Nanobody contacts on the sulfurtransferase TusC: problems and solutions

How does a nanobody hold a surface that is greasy in the middle and polar at the edges? The site on TusC poses that problem. Prolines, leucines and alanines offer little but shape and hydrophobic contact, an exposed strand edge offers backbone hydrogen bonds, and a glutamate, a histidine and glutamines ask for polar or charged partners. The target is TusC from an Oceanospirillaceae bacterium, a member of a family known for relaying sulfur during tRNA modification. Structures and outcomes here are all computed, none measured, so every effect on binding is a prediction.

Target, TusC: MSTLIVLRSTPYGNTNAKDALDVVLTLAAFEQQPALLYQGLGVQQLLLDASMQSPFKHVGKILGALPMYDVEQVYVDLASMEEYGILPQQLASLPVACHLLTSHQVSDLMHSHQHVMVF

Starting nanobody: QVQLQESGGGLVQPGGSLRLSCAASGFTFSLYAMGWFRQAPGKEREFVAASMSVVGTTNYADSVKGRFTISTDNAKNTVYLQMNSLNSGDTAVYYCAAGNIVSPDGSRPSYYNYWGQGTQVTVSS

Co-folded model of the target and the binder:
């Protein structure tokens, strides 16, 4: 079973980023390592820092824990980064490797997974 | 599309030096991480060195730190591996790799989408 978790929501004014990562950790606990795709406004979630405001600290901490649970397939839609003015250098401090995908690669990624959950 | 071509391998005596080159084409260089990996017969491919050009950092395997230096020439779209103080444990096929990634250390083969064909380095007394 292959699951792709798509993060499309702004990190502000909702709990969708945390909810998505809670699902990721739950799936990993059952040895179903999901892939993550940051797309649309969801790419803003990658700019969250552990030193930022308290509501966002848990998101950054969970992201840093993903490799310990063998969750290493973290993808970012390059077109979304360009749309929202996010430079690859701004992702340099993240504790995970981020694979930057073209729109064609994003389409291939989505089609290669049995289950796609969008947050 | 990204294409990678290694050169500079060969036979060298222990304590000697070699400089490997990897010419890259088909990409915007500033968006790519470049790495060197090696594989001895019957062993798994192992990390040697990486240059994360997006963040301006380099990383090395402990076994080569202080002896090997990765560098780049953006004008030539070329990455180099200067290998000094070579010993028999350095004998392997050396692979150049490139990936459109942002990574803390560049050390995993899964981070790289494109691979060269490899160049043989043999350290023999």
């Amino acid at each position: 079973m292959s699951t792709l978790i798509v993060l499309r929501s702004t990190p502000y004014g909702n709990t969708n980023a945390k909810d998505a990562l809670d699902v990721v950790l739950t799936l990993a606990a059952f040895e179903q390592q999901p892939a993550l795709l940051y797309q649309g406004l969801g790419v803003q979630q990658l700019l969250l820092d552990a030193s930022m405001q308290s509501p966002f600290k848990h998101v950054g901490k969970i992201l840093g824990a993903l490799p310990m649970y063998d969750v290493e397939q973290v993808y970012v839609d390059l077109a979304s980064m360009e749309e929202y003015g996010i430079l690859p250098q701004q992702l340099a401090s993240l504790p995970v490797a981020c694979h930057l995908l073209t729109s064609h690669q994003v389409s291939d990624l989505m089609h290669s997974h049995q289950h796609v959950m969008v947050f | 599309q990204v294409q990678l071509q290694e050169s500079g391998g060969g036979l060298v005596q222990p304590g000697g030096s070699l400089r490997l080159s990897c010419a890259a084409s088909g990409f915007t260089f500033s968006l790519y991480a470049m790495g060197w990996f090696r594989q001895a017969p019957g062993k798994e491919r192992e990390f040697v060195a990486a240059s994360m050009s997006v963040v301006g950092t380099t990383n090395y395997a402990d076994s080569v730190k202080g002896r090997f230096t990765i560098s780049t020439d953006n004008a030539k779209n070329t990455v180099y591996l200067q290998m000094n103080s070579l010993n028999s444990g350095d004998t392997a096929v050396y692979y150049c790799a490139a990936g459109n990634i942002v990574s803390p250390d560049g050390s995993r083969p899964s981070y790289y989408n494109y691979w060269g064909q490899g160049t043989q380095v043999t350290v023999s007394s």

In the starting model, the binder's long CDR3 does most of the work. Its V102 sits among the target's P88, L91 and A92, its R108 forms a salt bridge with the target's E72, and the backbones of N100 and V102 hydrogen-bond with the target's L100 and C98. From CDR2, V54 and V55 touch the helix residues P88, Q89 and A92. The starting nanobody is the first running best.

1. Problem: Early in CDR3, the mutant I101→T/V102→L changes two neighbors. I101 lies against the target's H99; V102 fills the P88, L91 and A92 pocket and pairs its backbone with C98. Relative to the running best, would I101→T/V102→L be expected to raise or lower binding to the target? Solution: Lower it, most likely. The model finds no settled placement for either new residue. Leucine is larger than valine and may fit the pocket poorly, but the two swaps are not separated. The starting design stays the running best.

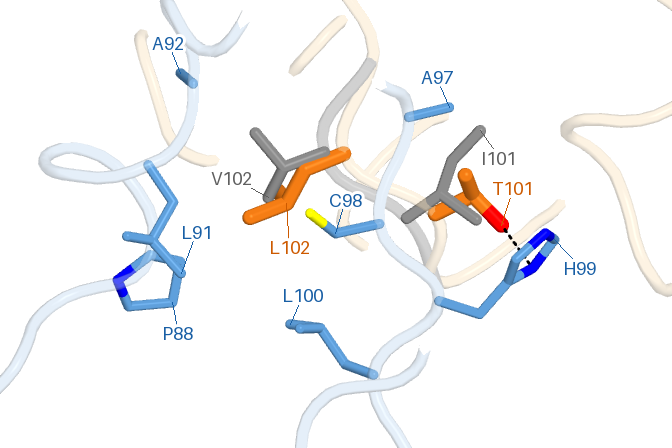
Close-up of I101→T/V102→L, with the old side chains in gray, the new ones in orange and the target's P88, L91, A92, A97, C98, H99 and L100 in blue. The close-ups each come from a single predicted structure, whose polar contacts are dashed; the description keeps to bonds found in a majority of the models.

2. Problem: I101→T returns, now with Y111→D near the far end of CDR3. I101 rests on the target's H99, and Y111 on its A97. Would ordering I101→T/Y111→D give me a better binder than I have now? Solution: Yes, a far better binder is predicted. T101 now touches A97 and H99 and hydrogen-bonds to H99, while D111 makes only marginal contact. Elsewhere, the binder's Y32 reaches P88 and L100, and S110 hydrogen-bonds to E72. Threonine's added polarity plausibly suits the histidine, though neither swap can claim the gain alone. Both carry forward in the new running best.

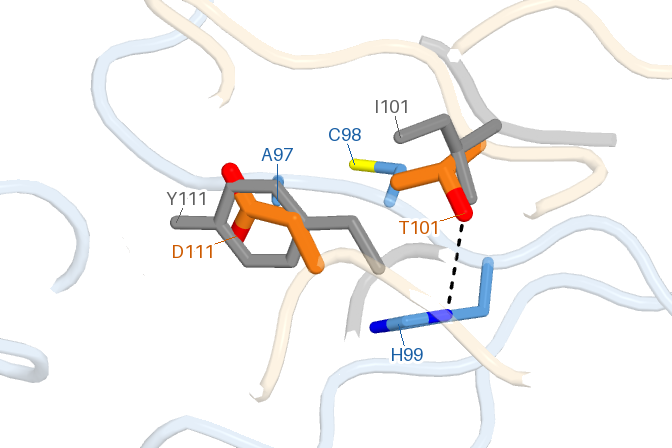
Close-up of I101→T/Y111→D with the target's A97, C98 and H99.

3. Problem: The mutant A33→L/S107→V alters one residue in CDR1 and one in CDR3, neither in steady contact with the target. Does it give this binder better affinity for the target than the running best has? Solution: Yes, better affinity is predicted. Yet neither L33 nor V107 gains a steady target contact, so the contacts do not explain the result. An effect within the binder itself is possible, but which swap matters stays unknown. Both are kept in the new running best.

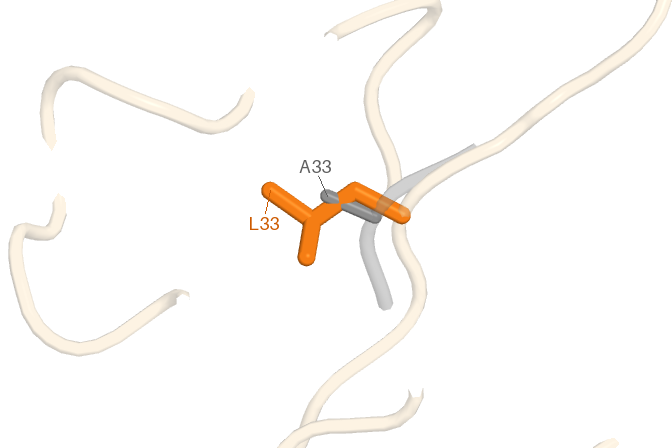
Close-up of A33→L, where no target residue is close enough to be drawn.

4. Problem: P104, in mid-CDR3, rests against the target's V96 and A97. The mutant P104→L keeps a hydrophobic side chain but gives up the rigid ring. Would it hurt the binder's grip on the target? Solution: Yes, it is expected to weaken binding greatly. L104 has no dependable position in the model. Since leucine is also greasy, the loss probably lies in proline's shape or stiffness rather than in hydrophobicity. P104 stays, and so does the running best.

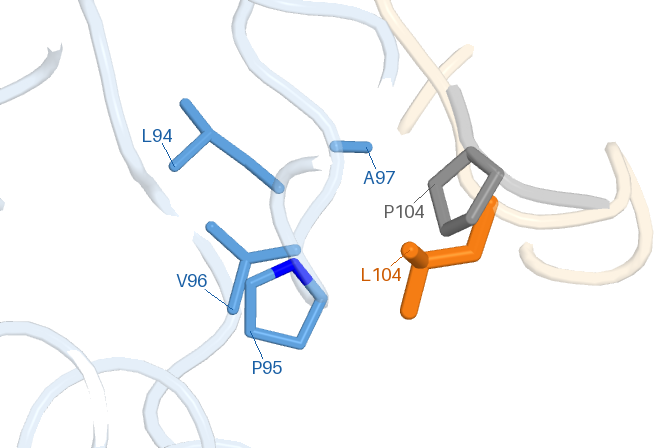
Close-up of P104→L, laid onto the earlier design's pose, with the target's L94, P95, V96 and A97.

5. Problem: Next door, S103 makes only slight contact with the target's A97. The mutant S103→F puts a large aromatic ring there. Relative to the running best, would S103→F be expected to raise or lower binding? Solution: Lower it, most likely, and by a large margin. The model cannot place F103 with confidence. The likely reason is size: a ring may be too bulky for this spot. The running best is unchanged.

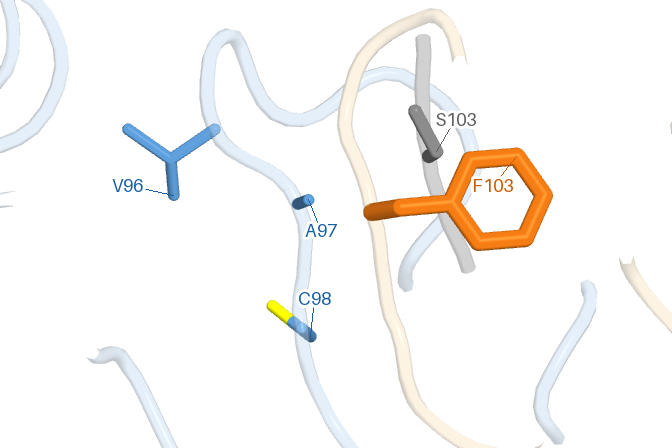
Close-up of S103→F, laid onto the earlier design's pose, with the target's V96, A97 and C98.

6. Problem: V102 now touches the target's P88, L91, A92 and L100, with its backbone still bonded to C98. Y112, further along CDR3, has no steady target contact. Would ordering V102→E/Y112→N give me a better binder than I have now? Solution: No, a much worse binder is predicted. Neither new residue finds a reliable pose. A charged glutamate is a poor match for such a greasy pocket, which probably contributes, though Y112→N came along too. Neither swap is kept.

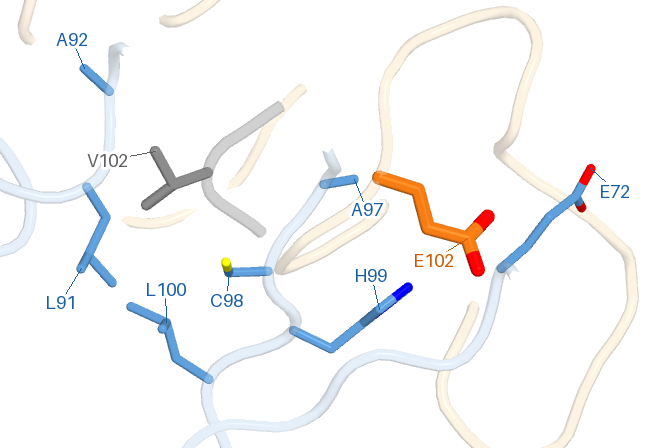
Close-up of V102→E, laid onto the earlier design's pose, with the target's E72, L91, A92, A97, C98, H99 and L100.

7. Problem: S103, still just grazing the target's A97, is now replaced by a branched hydrophobic residue in the mutant S103→V. Does S103→V give this binder better affinity for the target than the running best has? Solution: No, far poorer affinity is predicted. V103 does sit more firmly on A97, and the binder's Y114 gains a hydrogen bond to Q105. But P104 loses its contacts with V96 and A97. The bulkier valine may displace its neighbor, so a local gain costs more than it brings. S103 remains.

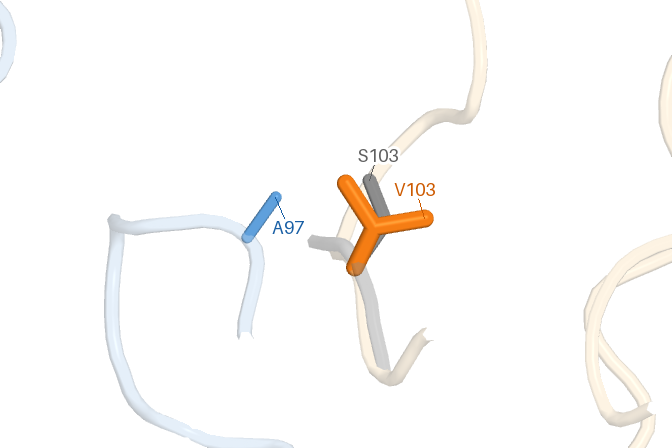
Close-up of S103→V with the target's A97.

8. Problem: T101 touches the target's A97 and H99 and hydrogen-bonds to H99. The mutant T101→L makes the position purely hydrophobic. Would the T101→L variant hurt the binder's grip on the target? Solution: Yes, it should weaken binding severely. L101 is not confidently placed. Leucine cannot make the side-chain hydrogen bond that threonine can, a likely part of the loss. T101 stays in the running best.

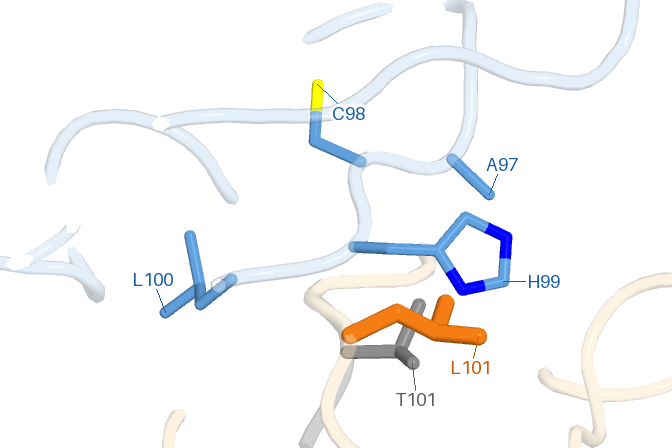
Close-up of T101→L with the target's A97, C98, H99 and L100.

9. Problem: D111, late in CDR3, now rests on the target's A97. The mutant D111→R reverses its charge. Relative to the running best, would D111→R be expected to raise or lower binding to the target? Solution: Lower it, most likely, and by a lot. R111 still touches A97, so the listed contacts do not show the cost. The reversed charge is the obvious suspect, but that is only an inference. D111 is retained.

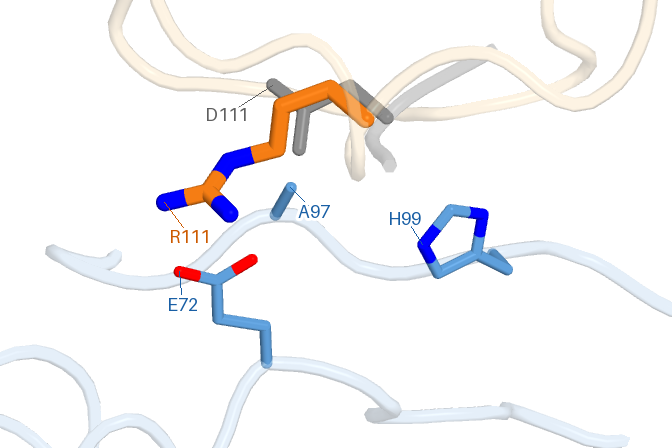
Close-up of D111→R with the target's E72, A97 and H99.

10. Problem: At the start of CDR3, N100 bonds to the backbone of the target's L100 through both its own backbone and its side chain. The mutant N100→F/S103→N changes it together with S103, which grazes A97. Would ordering it give me a better binder than I have now? Solution: No, a far worse binder is predicted. Neither F100 nor N103 settles in the model. Phenylalanine cannot replace asparagine's side-chain hydrogen bond, which may matter, but the pair leaves the blame shared. The running best holds.

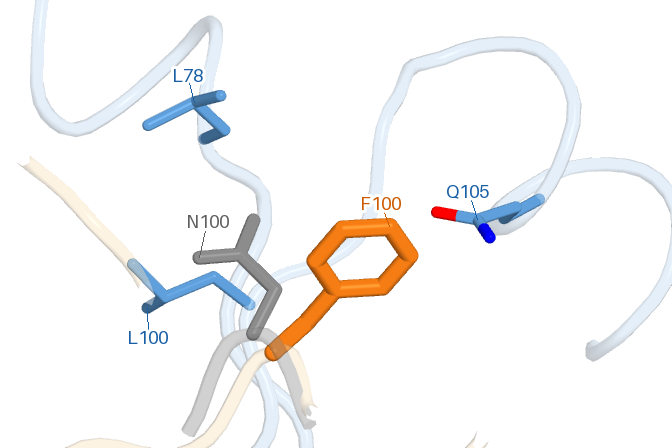
Close-up of N100→F with the target's L78, L100 and Q105.

11. Problem: In CDR1, Y32 lies on the target's P88 and L100. The mutant Y32→M trades its aromatic ring for a flexible, greasy chain. Does Y32→M give this binder better affinity for the target than the running best has? Solution: No, about equal affinity is predicted. M32 touches the same two residues. Hydrophobic contact seems to be what counts here, whether or not a ring supplies it. With no gain, Y32 stays.

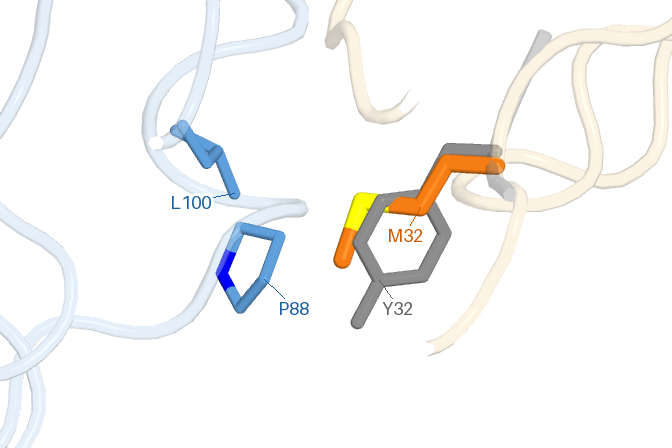
Close-up of Y32→M with the target's P88 and L100.

12. Problem: The mutant L31→M/N100→Q pairs a CDR1 residue without steady target contact with N100, which bonds twice to the backbone of the target's L100. Would this variant hurt the binder's grip on the target? Solution: Yes, it is expected to weaken binding. Q100 nevertheless keeps both hydrogen bonds and adds contact with L100, while M31 still touches nothing steadily. The contacts therefore do not explain the loss, and the swaps are not separated. Neither is carried forward.

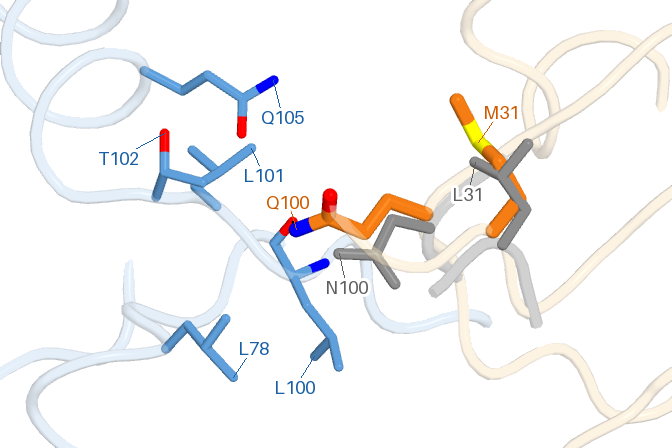
Close-up of L31→M/N100→Q with the target's L78, L100, L101, T102 and Q105.

13. Problem: N113, near the end of CDR3, grazes the target's H99. The mutant N113→T exchanges an amide for a smaller hydroxyl side chain. Relative to the running best, would N113→T be expected to raise or lower binding to the target? Solution: Raise it, most likely. T113 still only grazes H99. Y114 gains a hydrogen bond to Q105, while T101 loses its contact with A97 and its hydrogen bond to H99. That mixed exchange does not clearly explain the gain, especially as S103→V gained the same Y114 bond and fared far worse. N113→T joins the running best.

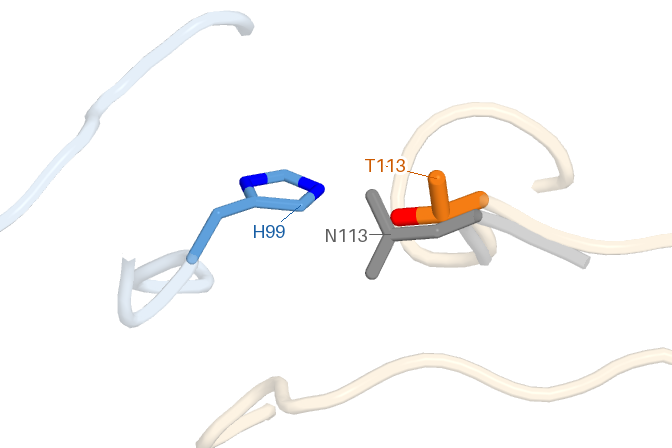
Close-up of N113→T with the target's H99.

14. Problem: P104 now touches the target's P95, V96 and A97, and Y112 grazes H99. The mutant P104→G/Y112→F removes the proline ring and one hydroxyl. Would ordering it give me a better binder than I have now? Solution: No, a much worse binder is predicted. Both new residues lack a trustworthy placement. Glycine has no side chain to cover the loop and is more flexible than proline, a plausible cause, though Y112→F may share it. Both originals stay.

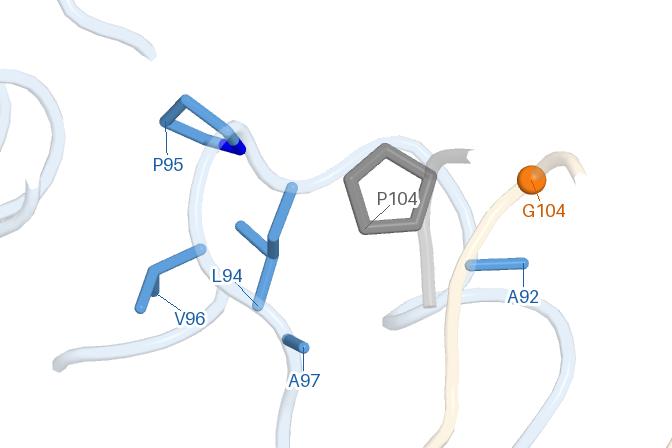
Close-up of P104→G with the target's A92, L94, P95, V96 and A97.

15. Problem: V102 sits among the target's P88, L91, A92 and L100, its backbone bonded to C98. The mutant V102→S tests a small polar side chain, alone. Does V102→S give this binder better affinity for the target than the running best has? Solution: No, far poorer affinity is predicted. S102 has no assured position. Serine is smaller and more polar than valine, so it probably leaves the hydrophobic pocket poorly filled. V102 is kept.

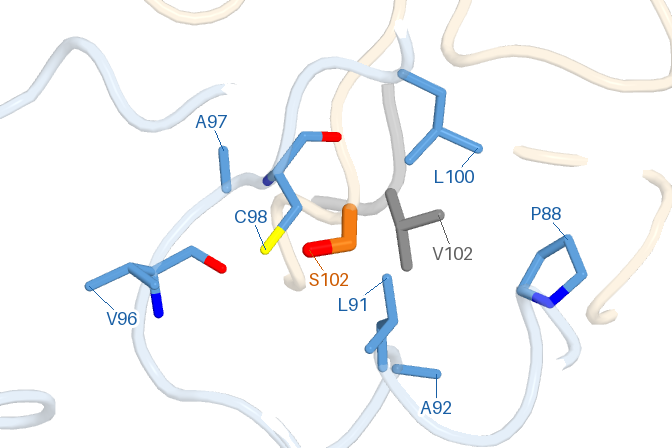
Close-up of V102→S, laid onto the earlier design's pose, with the target's P88, L91, A92, V96, A97, C98 and L100.

16. Problem: N100 still makes its backbone and side-chain hydrogen bonds to the backbone of the target's L100. The mutant N100→M tests a greasy side chain, alone. Would the N100→M variant hurt the binder's grip on the target? Solution: Yes, weaker binding is predicted. M100 keeps the backbone pairing and gains contact with L100 and L101, but the side-chain hydrogen bond is gone, and D111 loses A97. Losing that polar bond is probably part of the cost. N100 stays.

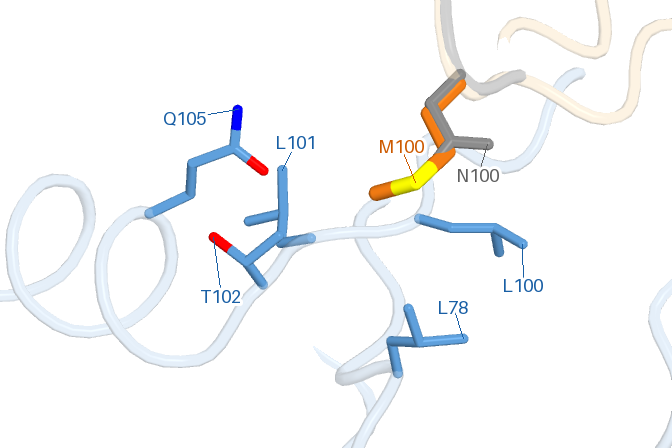
Close-up of N100→M with the target's L78, L100, L101, T102 and Q105.

17. Problem: D111 rests on the target's A97. The mutant D111→L replaces its charge with a hydrophobic chain. Relative to the running best, would D111→L be expected to raise or lower binding to the target? Solution: Lower it, most likely. L111 only skims A97 and H99. V102 loses P88, P104 loses V96, and S110 loses its hydrogen bond to E72. Removing the acid seems to unsettle neighboring contacts, though how is not clear. The running best is unchanged.

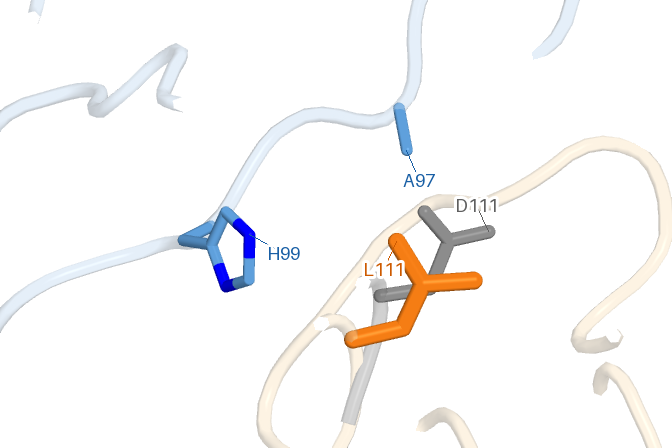
Close-up of D111→L with the target's A97 and H99.

The overall best is the N113→T mutant, which also carries I101→T, Y111→D, A33→L and S107→V. It is predicted to bind far better than the starting nanobody.

Final nanobody: QVQLQESGGGLVQPGGSLRLSCAASGFTFSLYLMGWFRQAPGKEREFVAASMSVVGTTNYADSVKGRFTISTDNAKNTVYLQMNSLNSGDTAVYYCAAGNTVSPDGVRPSDYTYWGQGTQVTVSS

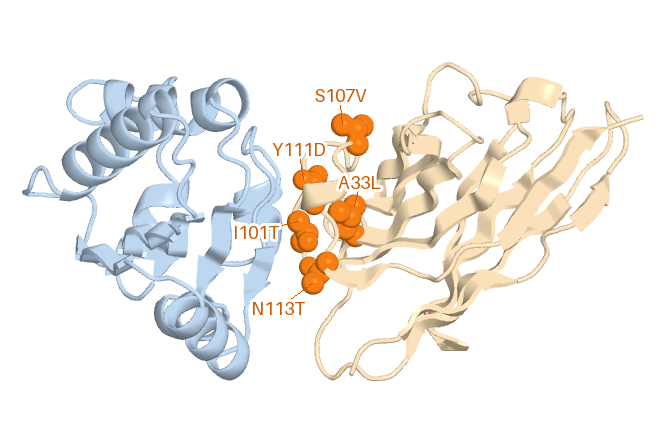
The whole final complex, with the target in pale blue, the binder in pale orange and the side chains that differ from the start as orange spheres.

What does this target want from a binder? The predictions favor a CDR3 whose center is compact and closely fitted. Position 102 wants valine for the pocket of P88, L91, A92 and L100: serine alone fares far worse, and leucine and glutamate also fail, though each with a partner swap. Position 103 wants to stay small, since phenylalanine and valine are both costly. Position 104 wants proline against P95, V96 and A97; leucine is a poor substitute, and glycine, tested in a pair, looks no better.

Around that core, polarity matters. Asparagine is favored at 100, where its side chain and backbone both bond to the L100 backbone, yet glutamine's paired loss warns that keeping the bonds may not be enough. Threonine is favored over leucine at 101, beside H99, and aspartate over arginine or leucine at 111. Position 32 accepts tyrosine or methionine against P88 and L100. Threonine at 113 helps for reasons the contacts leave open, as does the pair at 33 and 107. R108 meets E72 with a salt bridge and V54 covers P88 and Q89; neither was varied, so keeping them is the cautious choice. What to avoid is bulk at 103, polar side chains at 102, and trust in a single new contact when its neighbors may shift.